# Building a nanobody against the ClpX zinc finger: what each contact seems to be worth

Start with the tryptophan. This face of the target has just one, in a loop beside a small sheet, with isoleucines on the neighboring strands. Around that greasy patch sit a histidine, several acidic residues and a short stretch of helix, so a binder here has to deal with oil and charge at once. The target is the C4-type zinc finger of ClpX, from Planctomycetota. The binder is a nanobody that reaches it with all three CDRs.

Please read every effect on binding below as a forecast taken from computer-built structures: poses and outcomes alike are computed, and none is measured.

Target, ClpX zinc finger: MQREENGYIVISCDFCGTDWDEVIPMIEGHHGSIICLSCLQTALDAAAPAEEEFDCAMCLQNKPVGTKHWQHSNPTSSEGLNENAHICWDDIRQAAKAFHKDKDIDFKWDPAKYPPIKS

Starting nanobody: QVQLVESGGGLVQAGDSLRLSCAASGRTFSTYGMAWFRQAPGKEREFVAAIEAIFGGTYYADSVRGRFTISKDNAKNTVNLRMNSLKSEDTAIYYCAAARLSPLLLLTQRERLSYWGQGTQVTVSS

A model of the two together, with the target as the first chain:
Amino acid sequence: MQREENGYIVISCDFCGTDWDEVIPMIEGHHGSIICLSCLQTALDAAAPAEEEFDCAMCLQNKPVGTKHWQHSNPTSSEGLNENAHICWDDIRQAAKAFHKDKDIDFKWDPAKYPPIKS
Amino acid sequence: QVQLVESGGGLVQAGDSLRLSCAASGRTFSTYGMAWFRQAPGKEREFVAAIEAIFGGTYYADSVRGRFTISKDNAKNTVNLRMNSLKSEDTAIYYCAAARLSPLLLLTQRERLSYWGQGTQVTVSS
Repeated sequence: MQREENGYIVISCDFCGTDWDEVIPMIEGHHGSIICLSCLQTALDAAAPAEEEFDCAMCLQNKPVGTKHWQHSNPTSSEGLNENAHICWDDIRQAAKAFHKDKDIDFKWDPAKYPPIKS
Repeated sequence: QVQLVESGGGLVQAGDSLRLSCAASGRTFSTYGMAWFRQAPGKEREFVAAIEAIFGGTYYADSVRGRFTISKDNAKNTVNLRMNSLKSEDTAIYYCAAARLSPLLLLTQRERLSYWGQGTQVTVSS
């Protein structure tokens, strides 16, 4: 989520609602959607098949029932929170690749442990 | 010592195409939003196009929509601007810019997390 407050842009993780402090690693998806590194790490381990179709917050595509996805269970309440934010597995993996390539971010993962699904 | 270096500018005729490239050095930009701005003589710098860091969403000024295409090549650490159907009004110095996280930060007064190139001249003659 990206919003204006007092003439400044405020950026928050769509999934946990944490405001960006210019230090916490985050990445932008489509239309100002944001995932922080902590949420990404949780999503890698906790993603599961969806019980309903959903719109992915990061790529804005509608995903069918059964698509592996993640949603934060207990987000921090804030104006930047997207209470219905879901992230699909393909976007979780794409975000992990991006964090891994950024040498300023201390994140490592083994992509073989998180394979793509039917893409 | 992060640097953004634009290339591909030059003199072209109206109706021609041109491809600008911006090469980054000193760091990777995989999590950076990237943008092109331009400044014509006697005018303020104006937004041209932006691209999201990873998912590739693009934004264009109305004056260039449908003619210009921004793209990002993370493997080469570059951002490109393909300019089709060039007009004399497109004559300007074109600047590459990067902001951590979101290209929207390039529009704010908080520029400490942004980088700017020195620009490349594009001249479109009638």

Numbering simply runs along each chain as shown, so it is not a standard antibody scheme. Each candidate is compared with the current lead, which at first is the starting nanobody.

## Where CDR2 and CDR3 meet the strands

The first candidate carries Ile54→Tyr + Leu105→Arg. In CDR2, Ile54 rests on the target's Ile27, Gln94 and Ala98, and its backbone hydrogen-bonds to Gln94. In CDR3, Leu105 lies against the target's Ile11 and Trp20. The binder with Ile54→Tyr + Leu105→Arg is predicted to underperform the current lead, which stays as it was. Tyr54 keeps Ile27, Ala98 and the backbone bond, while Arg105 moves to Gln2 and Ile9. The whole pose shifts, and the binder's Arg27 loses its salt bridge with Asp104 as Arg100 gains one with Asp102. A plausible reason is that a charged side chain is a poor stand-in for a greasy one near Ile11 and Trp20, though the pair is not tested apart.

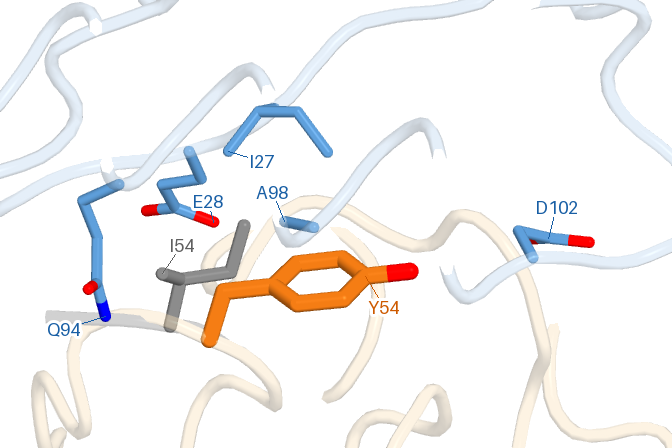
Close-up of Ile54→Tyr, old side chain gray, new one orange and target residues blue, including Ile27, Gln94 and Ala98. These views use one predicted model apiece and draw its polar contacts as dashes; the description keeps to bonds found in a majority of the models.

Next comes a single substitution in CDR3, Pro103→Leu. Pro103 only just reaches the target's Glu28. Introduced into this binder, Pro103→Leu is a predicted improvement for binding, and it becomes part of the current lead. The backbone of Leu103 now hydrogen-bonds to Glu28, and the neighboring Leu104 picks up contact with Ile9. The likely reason is that proline's ring restricts the backbone and limits its hydrogen bonding, and leucine lifts that limit.

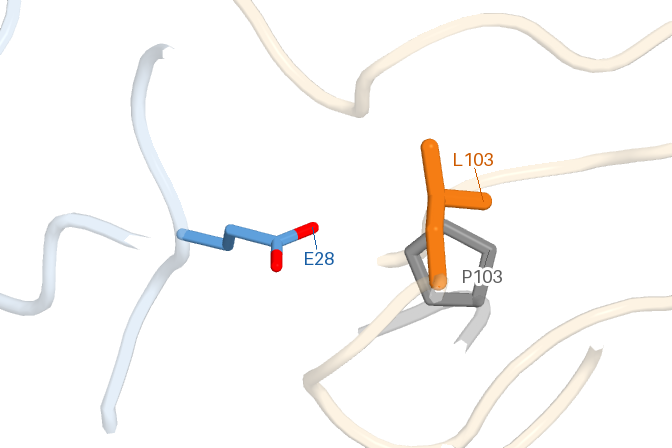
Close-up of Pro103→Leu beside the target's Glu28.

## The start of CDR1, near Asp102 and Asp104

This candidate combines Gly26→Met + Thr28→Ser. Gly26 has no steady contact with the target, while the side chain of Thr28 hydrogen-bonds to the backbone of Lys101. It is through Gly26→Met + Thr28→Ser that the binder is modified, and its predicted affinity for the target holds roughly steady, so neither change is kept. Met26 still finds no steady partner, and Ser28 merely comes near Asp102 and Asp104. Elsewhere, Ile54 regains Ala98 and its backbone bond to Gln94, while Ser30 lets go of Ala98. Small gains and losses at the rim may simply cancel out.

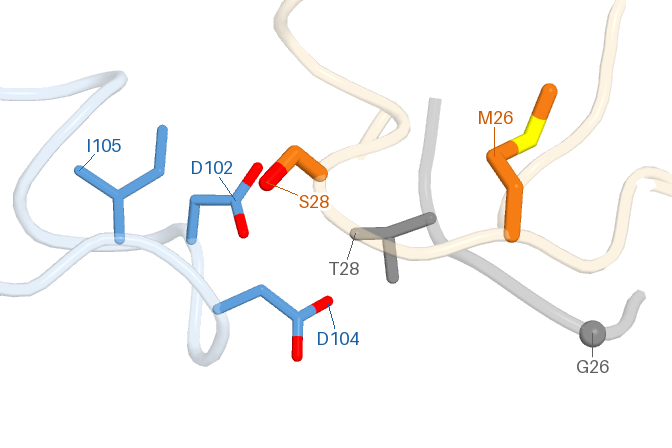
Close-up of Thr28→Ser and Gly26→Met near the target's Asp102, Asp104 and Ile105, with the old binder laid onto the new pose.

## CDR3 over Trp20 and the isoleucines

Now Ile54→Thr + Leu101→Phe. In the current lead, Ile54 touches Ile27 and Ala95. Leu101 is the greasy center of CDR3, in contact with the target's Ile11, Trp20, Met26, Ile27 and Ile34. If Ile54→Thr + Leu101→Phe is introduced into the binder, the prediction is that binding will stay about the same, and the lead is unchanged. Thr54 reaches Ile27, Gln94 and Ala98, with a backbone bond to Gln94. Phe101 keeps Trp20 and Met26, adds Pro25 and Ile105, and gives up Ile11 and Ile34. One substitution could be masking the other, and this pair cannot tell us.

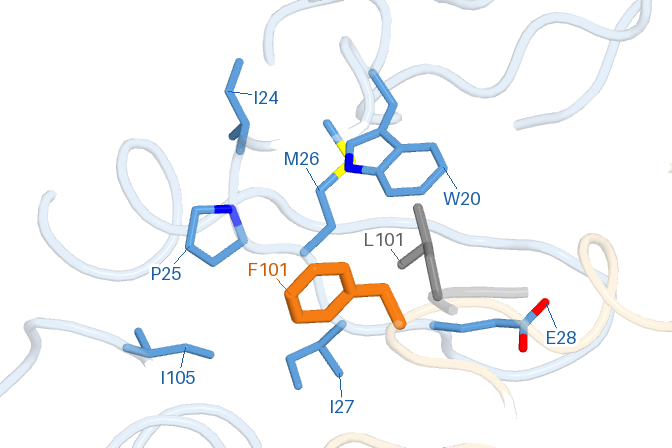
Close-up of Leu101→Phe among the target's Trp20, Pro25, Met26 and Ile105.

The next candidate has Ser102→Leu + Gln109→Arg. Ser102 hydrogen-bonds to the target's Gln2, and Gln109 has no steady contact. Owing to Ser102→Leu + Gln109→Arg, the complex is predicted to strengthen, and both substitutions join the current lead. The backbone of Leu102 now bonds to Glu28, whereas Arg109 still touches nothing steadily. Nearby, Arg100 leaves Trp20 and the backbone of Glu22 and forms a salt bridge with Asp102, while the side chain of Tyr59 hydrogen-bonds to the backbone of His31. The new pairing of opposite charges at Arg100 probably helps, but the two substitutions arrive together and neither can claim the gain.

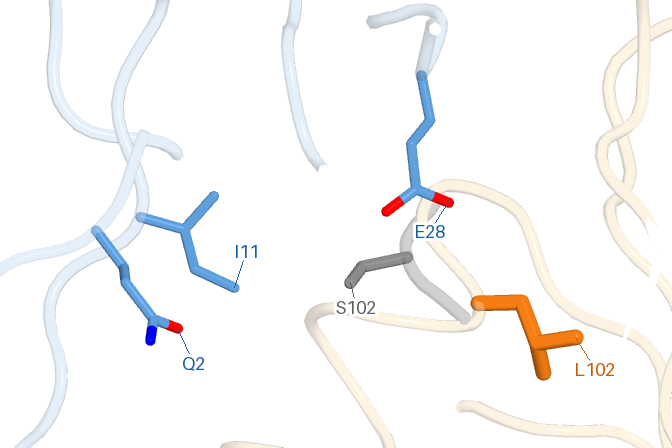
Close-up of Ser102→Leu with the target's Gln2, Ile11 and Glu28.

Leu101→Phe now returns, this time alone. Leu101 currently sits against the target's Trp20, Met26, Glu28 and Ile34. The binder with Leu101→Phe is predicted to underperform the current lead, and leucine stays. Phe101 contacts Pro25, Met26 and Ile105, so Trp20 and Ile34 are lost at this position. Leu102 partly compensates by touching Ile11 and Trp20, but its backbone bond to Glu28 is gone. The bulkier ring probably does not settle where leucine did. The same substitution looked neutral earlier, in a different lead and beside Thr54, so the size of its cost depends on context.

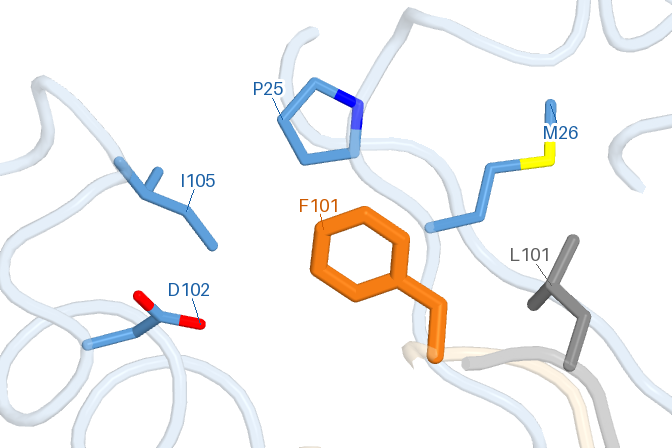
Close-up of Leu101→Phe near the target's Pro25, Met26 and Ile105, with the old binder laid onto the new pose.

## CDR2 around His30 and Gly29

Phe55→Val + Leu101→Tyr alters a CDR2 anchor and the CDR3 center together. Phe55 covers the target's Gly29, Met58 and Asp91, and Leu101 has the contacts just described. Introduced into this binder, Phe55→Val + Leu101→Tyr is predicted to be a severe setback for binding, so the lead stands. The model cannot place either new side chain reliably, so there are no new contacts to read. Valine lacks the broad aromatic face of phenylalanine, which may be part of the problem, but the tyrosine could be equally to blame.

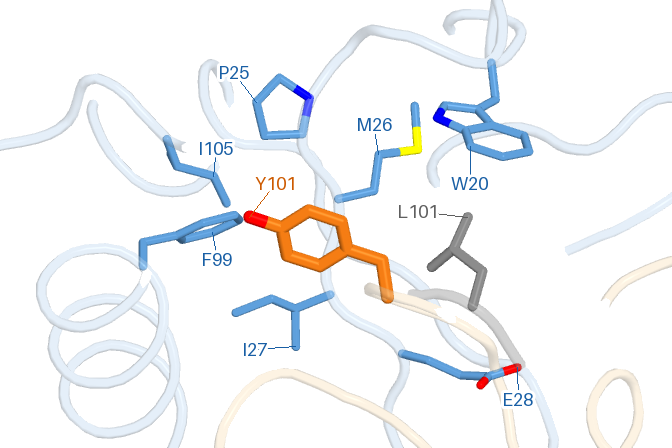
Close-up of Leu101→Tyr near the target's Trp20, Met26 and Ile27, with the variant laid onto the earlier design's pose.

Next, Glu52→Asp + Phe55→Trp. Glu52 hydrogen-bonds to the target's His30 and lies against it, with Phe55 next door on Gly29, Met58 and Asp91. It is through Glu52→Asp + Phe55→Trp that the binder is modified, and its predicted affinity for the target falls sharply. Nothing is carried forward. Again the modeled placement is too uncertain to interpret. Both substitutions preserve the general chemistry, acid for acid and aromatic for aromatic, so side-chain size is the natural suspect: one is shorter, the other larger.

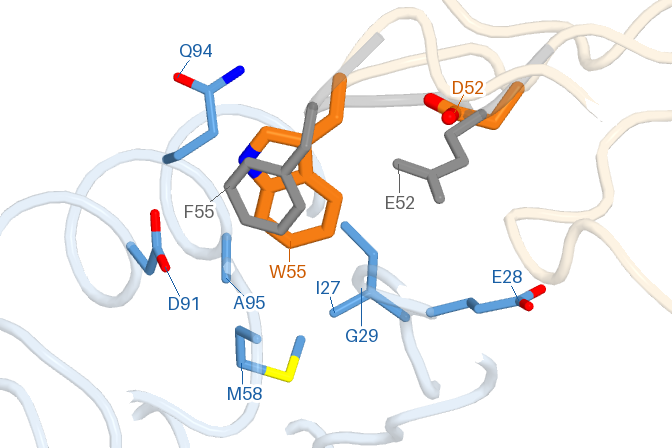
Close-up of Phe55→Trp and Glu52→Asp with the target's Glu28, Gly29, Met58 and Asp91.

Glu52→Lys + Tyr59→Glu follows. Glu52 still engages His30, while Tyr59 rests on His31 and its side chain hydrogen-bonds to that residue's backbone. If Glu52→Lys + Tyr59→Glu is introduced into the binder, binding to the target is predicted to weaken greatly, and the lead is kept. Lys52 turns to Glu28 and to the backbone of Gly29, and Glu59 has no steady contact. The pose shifts, and Leu102 and Leu103 both lose their backbone bonds to Glu28. Swapping an aromatic ring for a charged chain at 59 plausibly costs the hold on His31, and Lys52's attraction to Glu28 does not appear to make up for it.

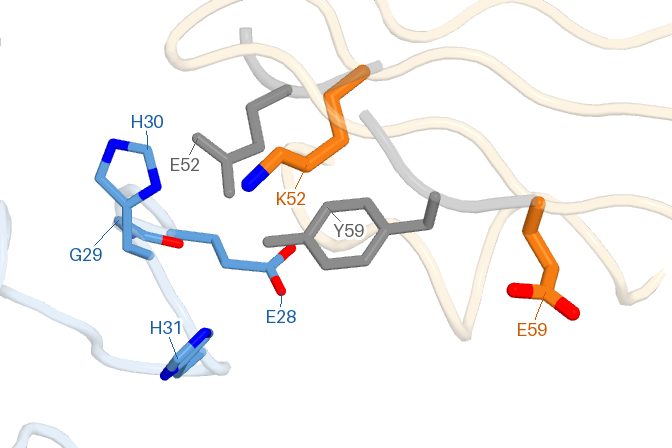
Close-up of Glu52→Lys and Tyr59→Glu with the target's Glu28, Gly29, His30 and His31.

## CDR1 and the acidic edge

The next candidate joins Tyr32→Arg in CDR1 to Glu52→Ile in CDR2. Tyr32 makes only glancing contact with the target's Asp102, whereas Glu52 has its hydrogen bond to His30. Owing to Tyr32→Arg + Glu52→Ile, the complex is predicted to weaken greatly, and neither substitution is retained. No trustworthy placement emerges for either residue. Isoleucine's side chain cannot hydrogen-bond to His30, which is a reasonable partial explanation, though the role of Arg32 remains open.

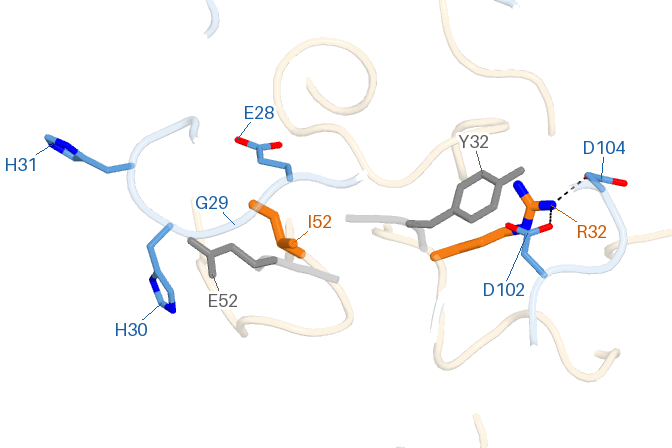
Close-up of Glu52→Ile and Tyr32→Arg with the target's His30, His31, Asp102 and Asp104.

Thr31→Asp is tried alone. Thr31 touches the target's Ile27, Ala98, Phe99 and Asp102, and also hydrogen-bonds to Asp102. The binder with Thr31→Asp is predicted to underperform the current lead by a wide margin, so threonine remains. The new side chain has no dependable position in the model. Repulsion between two aspartates is an obvious suspicion, but without a clear pose it is only that.

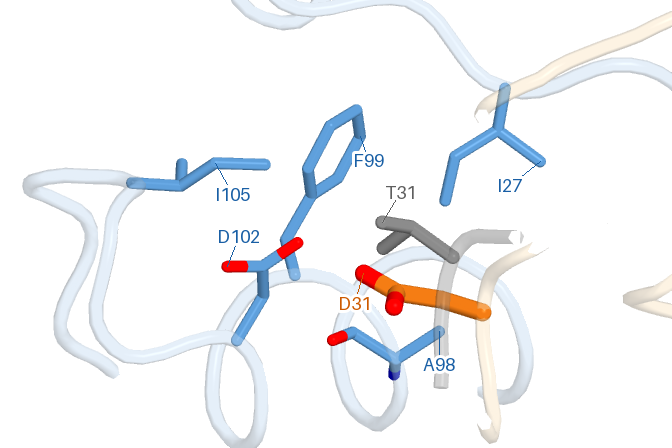
Close-up of Thr31→Asp near the target's Ile27, Ala98, Phe99 and Asp102, with the variant laid onto the earlier design's pose.

Arg27→Phe + Arg112→Asn acts on two distant points. Arg27 forms a salt bridge with the target's Asp104, and Arg112 forms one with its Glu22. Introduced into this binder, Arg27→Phe + Arg112→Asn is predicted to be a major setback for binding, and both arginines stay. The replacements cannot be placed with any confidence. The simplest inference is that two positive charges facing acidic residues are lost at once, though how the cost divides between them is unknown.

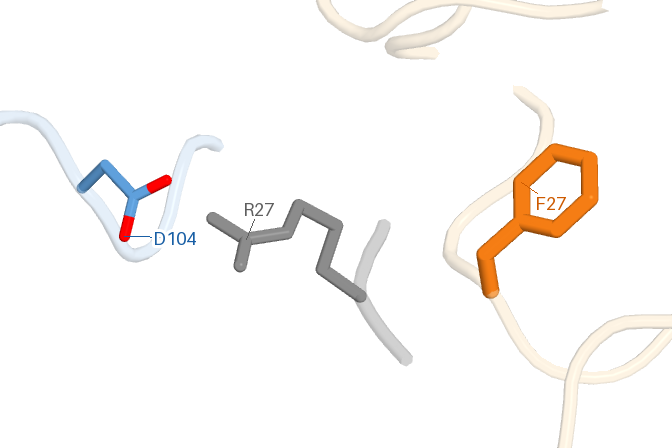
Close-up of Arg27→Phe beside the target's Asp104.

Then comes Thr31→Glu + Thr108→Asp. Thr31 has the contacts given above, and Thr108 sits on the target's Ile9. It is through Thr31→Glu + Thr108→Asp that the binder is modified, and its predicted affinity for the target rises. Both substitutions enter the current lead. Glu31 lies against Asp102 despite the like charge, and Asp108 keeps Ile9. Ile54 regains its backbone bond to Gln94, and Arg110 gains a salt bridge with Glu22, which may account for part of the benefit. Negative charge at 31 is therefore not ruled out in itself. Glutamate's extra length or the partner at 108 could matter, and the contacts do not decide between them.

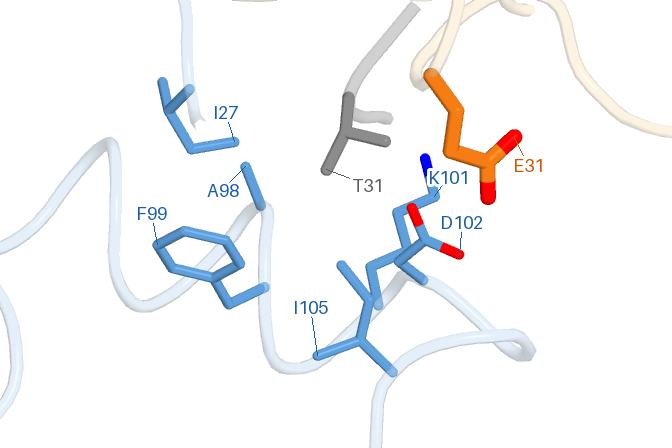
Close-up of Thr31→Glu near the target's Ile27, Ala98, Phe99 and Asp102.

## Back to CDR2, and along CDR3

Glu52→Tyr + Phe55→Ser revisits the pair near His30. Glu52 is bonded to His30 as before, and Phe55 now spans the target's Glu28, Gly29, Met58, Asp91 and Gln94. If Glu52→Tyr + Phe55→Ser is introduced into the binder, binding to the target is predicted to weaken greatly, and the lead holds. No reliable contacts appear for either newcomer. Serine is small and polar and cannot cover what a phenyl ring covers, which fits the loss without excusing Tyr52.

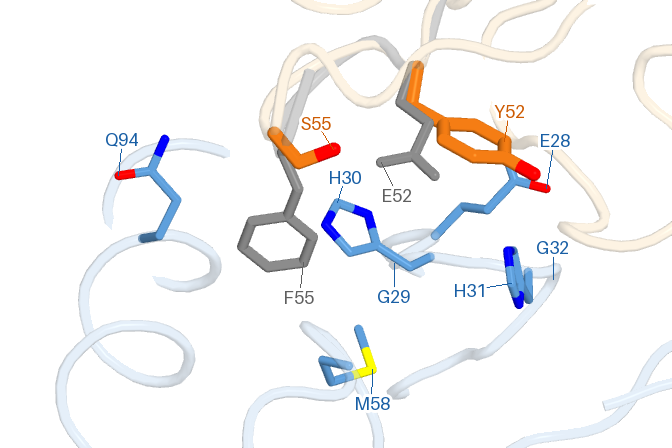
Close-up of Phe55→Ser and Glu52→Tyr with the target's Glu28, His30, Met58 and Gln94, the variant laid onto the earlier design's pose.

Ser30→Ile + Asp108→Ser is the next candidate. Ser30 has no steady contact, and Asp108 sits on the target's Ile9. Owing to Ser30→Ile + Asp108→Ser, the complex is predicted to weaken, and the lead is unchanged. Yet Ile30 still touches nothing steadily, Ser108 still meets Ile9, and Leu104 even gains Ile11. The contacts do not explain this result.

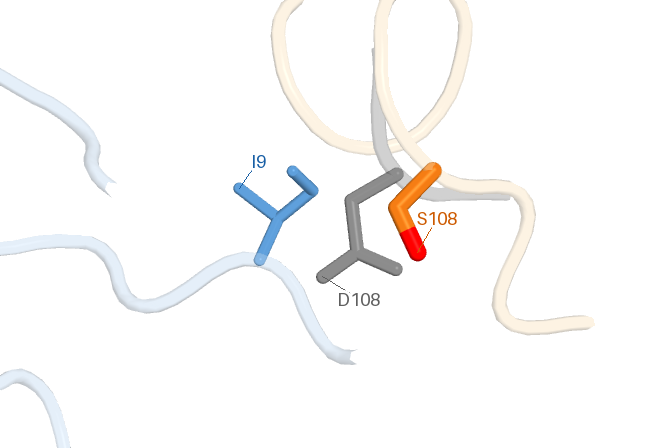
Close-up of Asp108→Ser beside the target's Ile9.

Leu113→Tyr stands alone at the far end of CDR3, where Leu113 lies against the target's Trp20 and Glu22. The binder with Leu113→Tyr is predicted to underperform the current lead by a wide margin, and leucine is kept. Tyr113 has no steady contact with the target. Leu101 also loses Ile11 and Ile34, and Leu103 loses Gly32, while Leu104 and Leu105 drift to His31 and Gln2. The larger side chain probably cannot fit in the space leucine occupies.

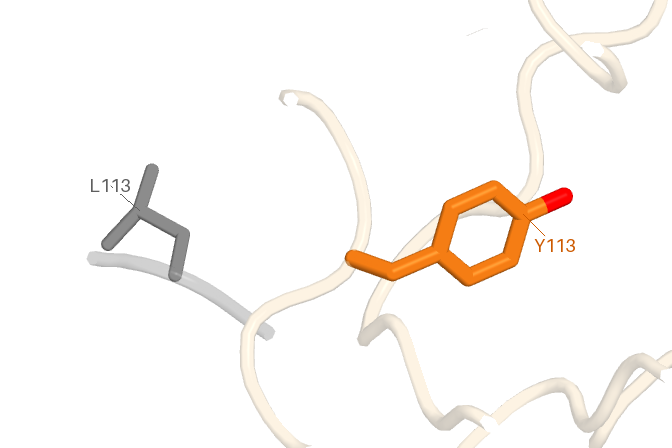
Close-up of Leu113→Tyr with the old binder laid onto the new pose, where no target residue is close enough to be drawn.

Leu101→Ile + Leu102→Tyr keeps one position greasy and makes the other aromatic. Leu101 touches the target's Ile11, Trp20, Glu28 and Ile34, and the backbone of Leu102 bonds to Glu28. Introduced into this binder, Leu101→Ile + Leu102→Tyr is predicted to be a severe setback for binding, and neither is adopted. Ile101 retains only Trp20, although Tyr102 keeps the backbone bond. Leu103 loses Ile11, Leu107 loses Gln2, and Asp108 loses Ile9. Isoleucine is as greasy as leucine but differently shaped, so shape may matter at 101, with Tyr102 a possible accomplice.

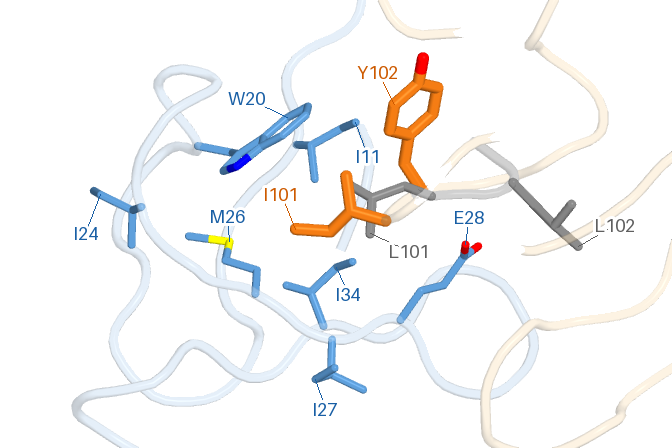
Close-up of Leu101→Ile and Leu102→Tyr with the target's Ile11, Trp20, Glu28 and Ile34.

Phe55→Pro + Leu101→Met again touches both anchors. Phe55 covers Glu28, Gly29, Met58, Asp91 and Gln94, and Leu101 holds the same four residues as in the previous comparison. It is through Phe55→Pro + Leu101→Met that the binder is modified, and its predicted affinity for the target falls sharply. The lead stays. Neither new residue can be placed reliably. Proline has no aromatic ring to offer, a likely contributor, but Met101 is not cleared.

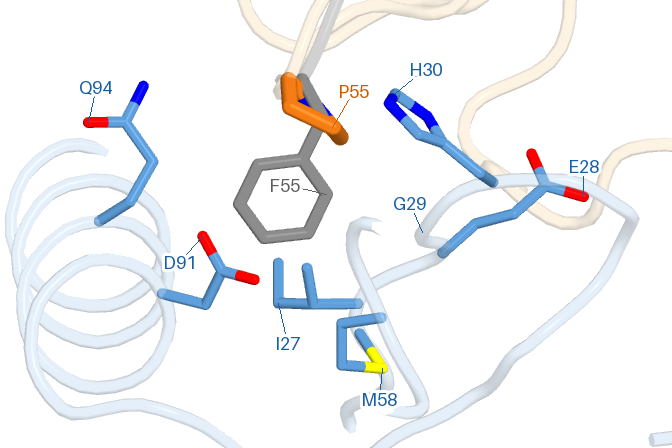
Close-up of Phe55→Pro near the target's Glu28, Gly29, Met58 and Asp91, with the variant laid onto the earlier design's pose.

The best design overall is therefore the lead that carries Pro103→Leu, Ser102→Leu, Gln109→Arg, Thr31→Glu and Thr108→Asp, predicted to bind far better than the starting nanobody.

Final nanobody: QVQLVESGGGLVQAGDSLRLSCAASGRTFSEYGMAWFRQAPGKEREFVAAIEAIFGGTYYADSVRGRFTISKDNAKNTVNLRMNSLKSEDTAIYYCAAARLLLLLLLDRRERLSYWGQGTQVTVSS

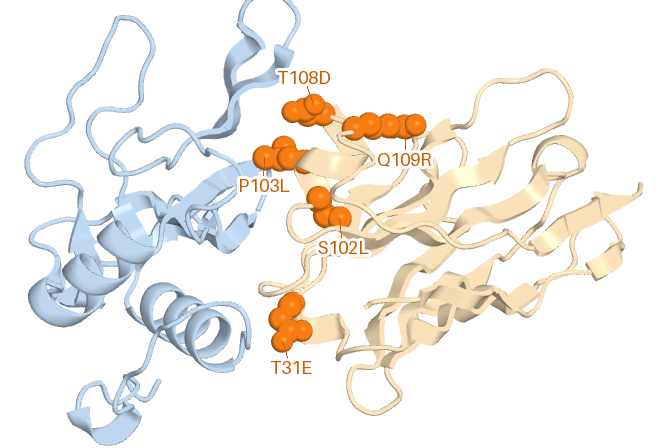
The whole final complex, target pale blue and binder pale orange, with the side chains that differ from the start shown as orange spheres.

## What this target wants from a binder

The predictions favor a greasy CDR3 core over Trp20 and the isoleucines. Leucine is the best choice seen at 101: phenylalanine alone is worse, and tyrosine, isoleucine and methionine all appear in badly weakened pairs. Leucine at 113 has firmer support, since tyrosine fails there alone. Arginine at 105 is best avoided, though it was only tried in a pair.

Glu28 favors backbone hydrogen bonds from 102 and 103. Leucine at 103 earns its place alone, while leucine at 102 arrived with Arg109.

Around His30, keep glutamate at 52 and phenylalanine at 55. Every replacement tried at either position belongs to a heavily weakened pair, so the pattern is consistent but the blame is shared. Tyrosine at 59 suits His31, with the same caution. Position 54 looks more forgiving, since threonine came through in a neutral pair.

For the acidic edge, arginines are favored: 27 facing Asp104, 100 facing Asp102 and Asp104, and 110 and 112 facing Glu22. Losing 27 and 112 together is predicted to be costly. At 31, avoid aspartate; glutamate is acceptable at least alongside Asp108. Positions 26 and 28 seem to matter little, so effort is better spent elsewhere.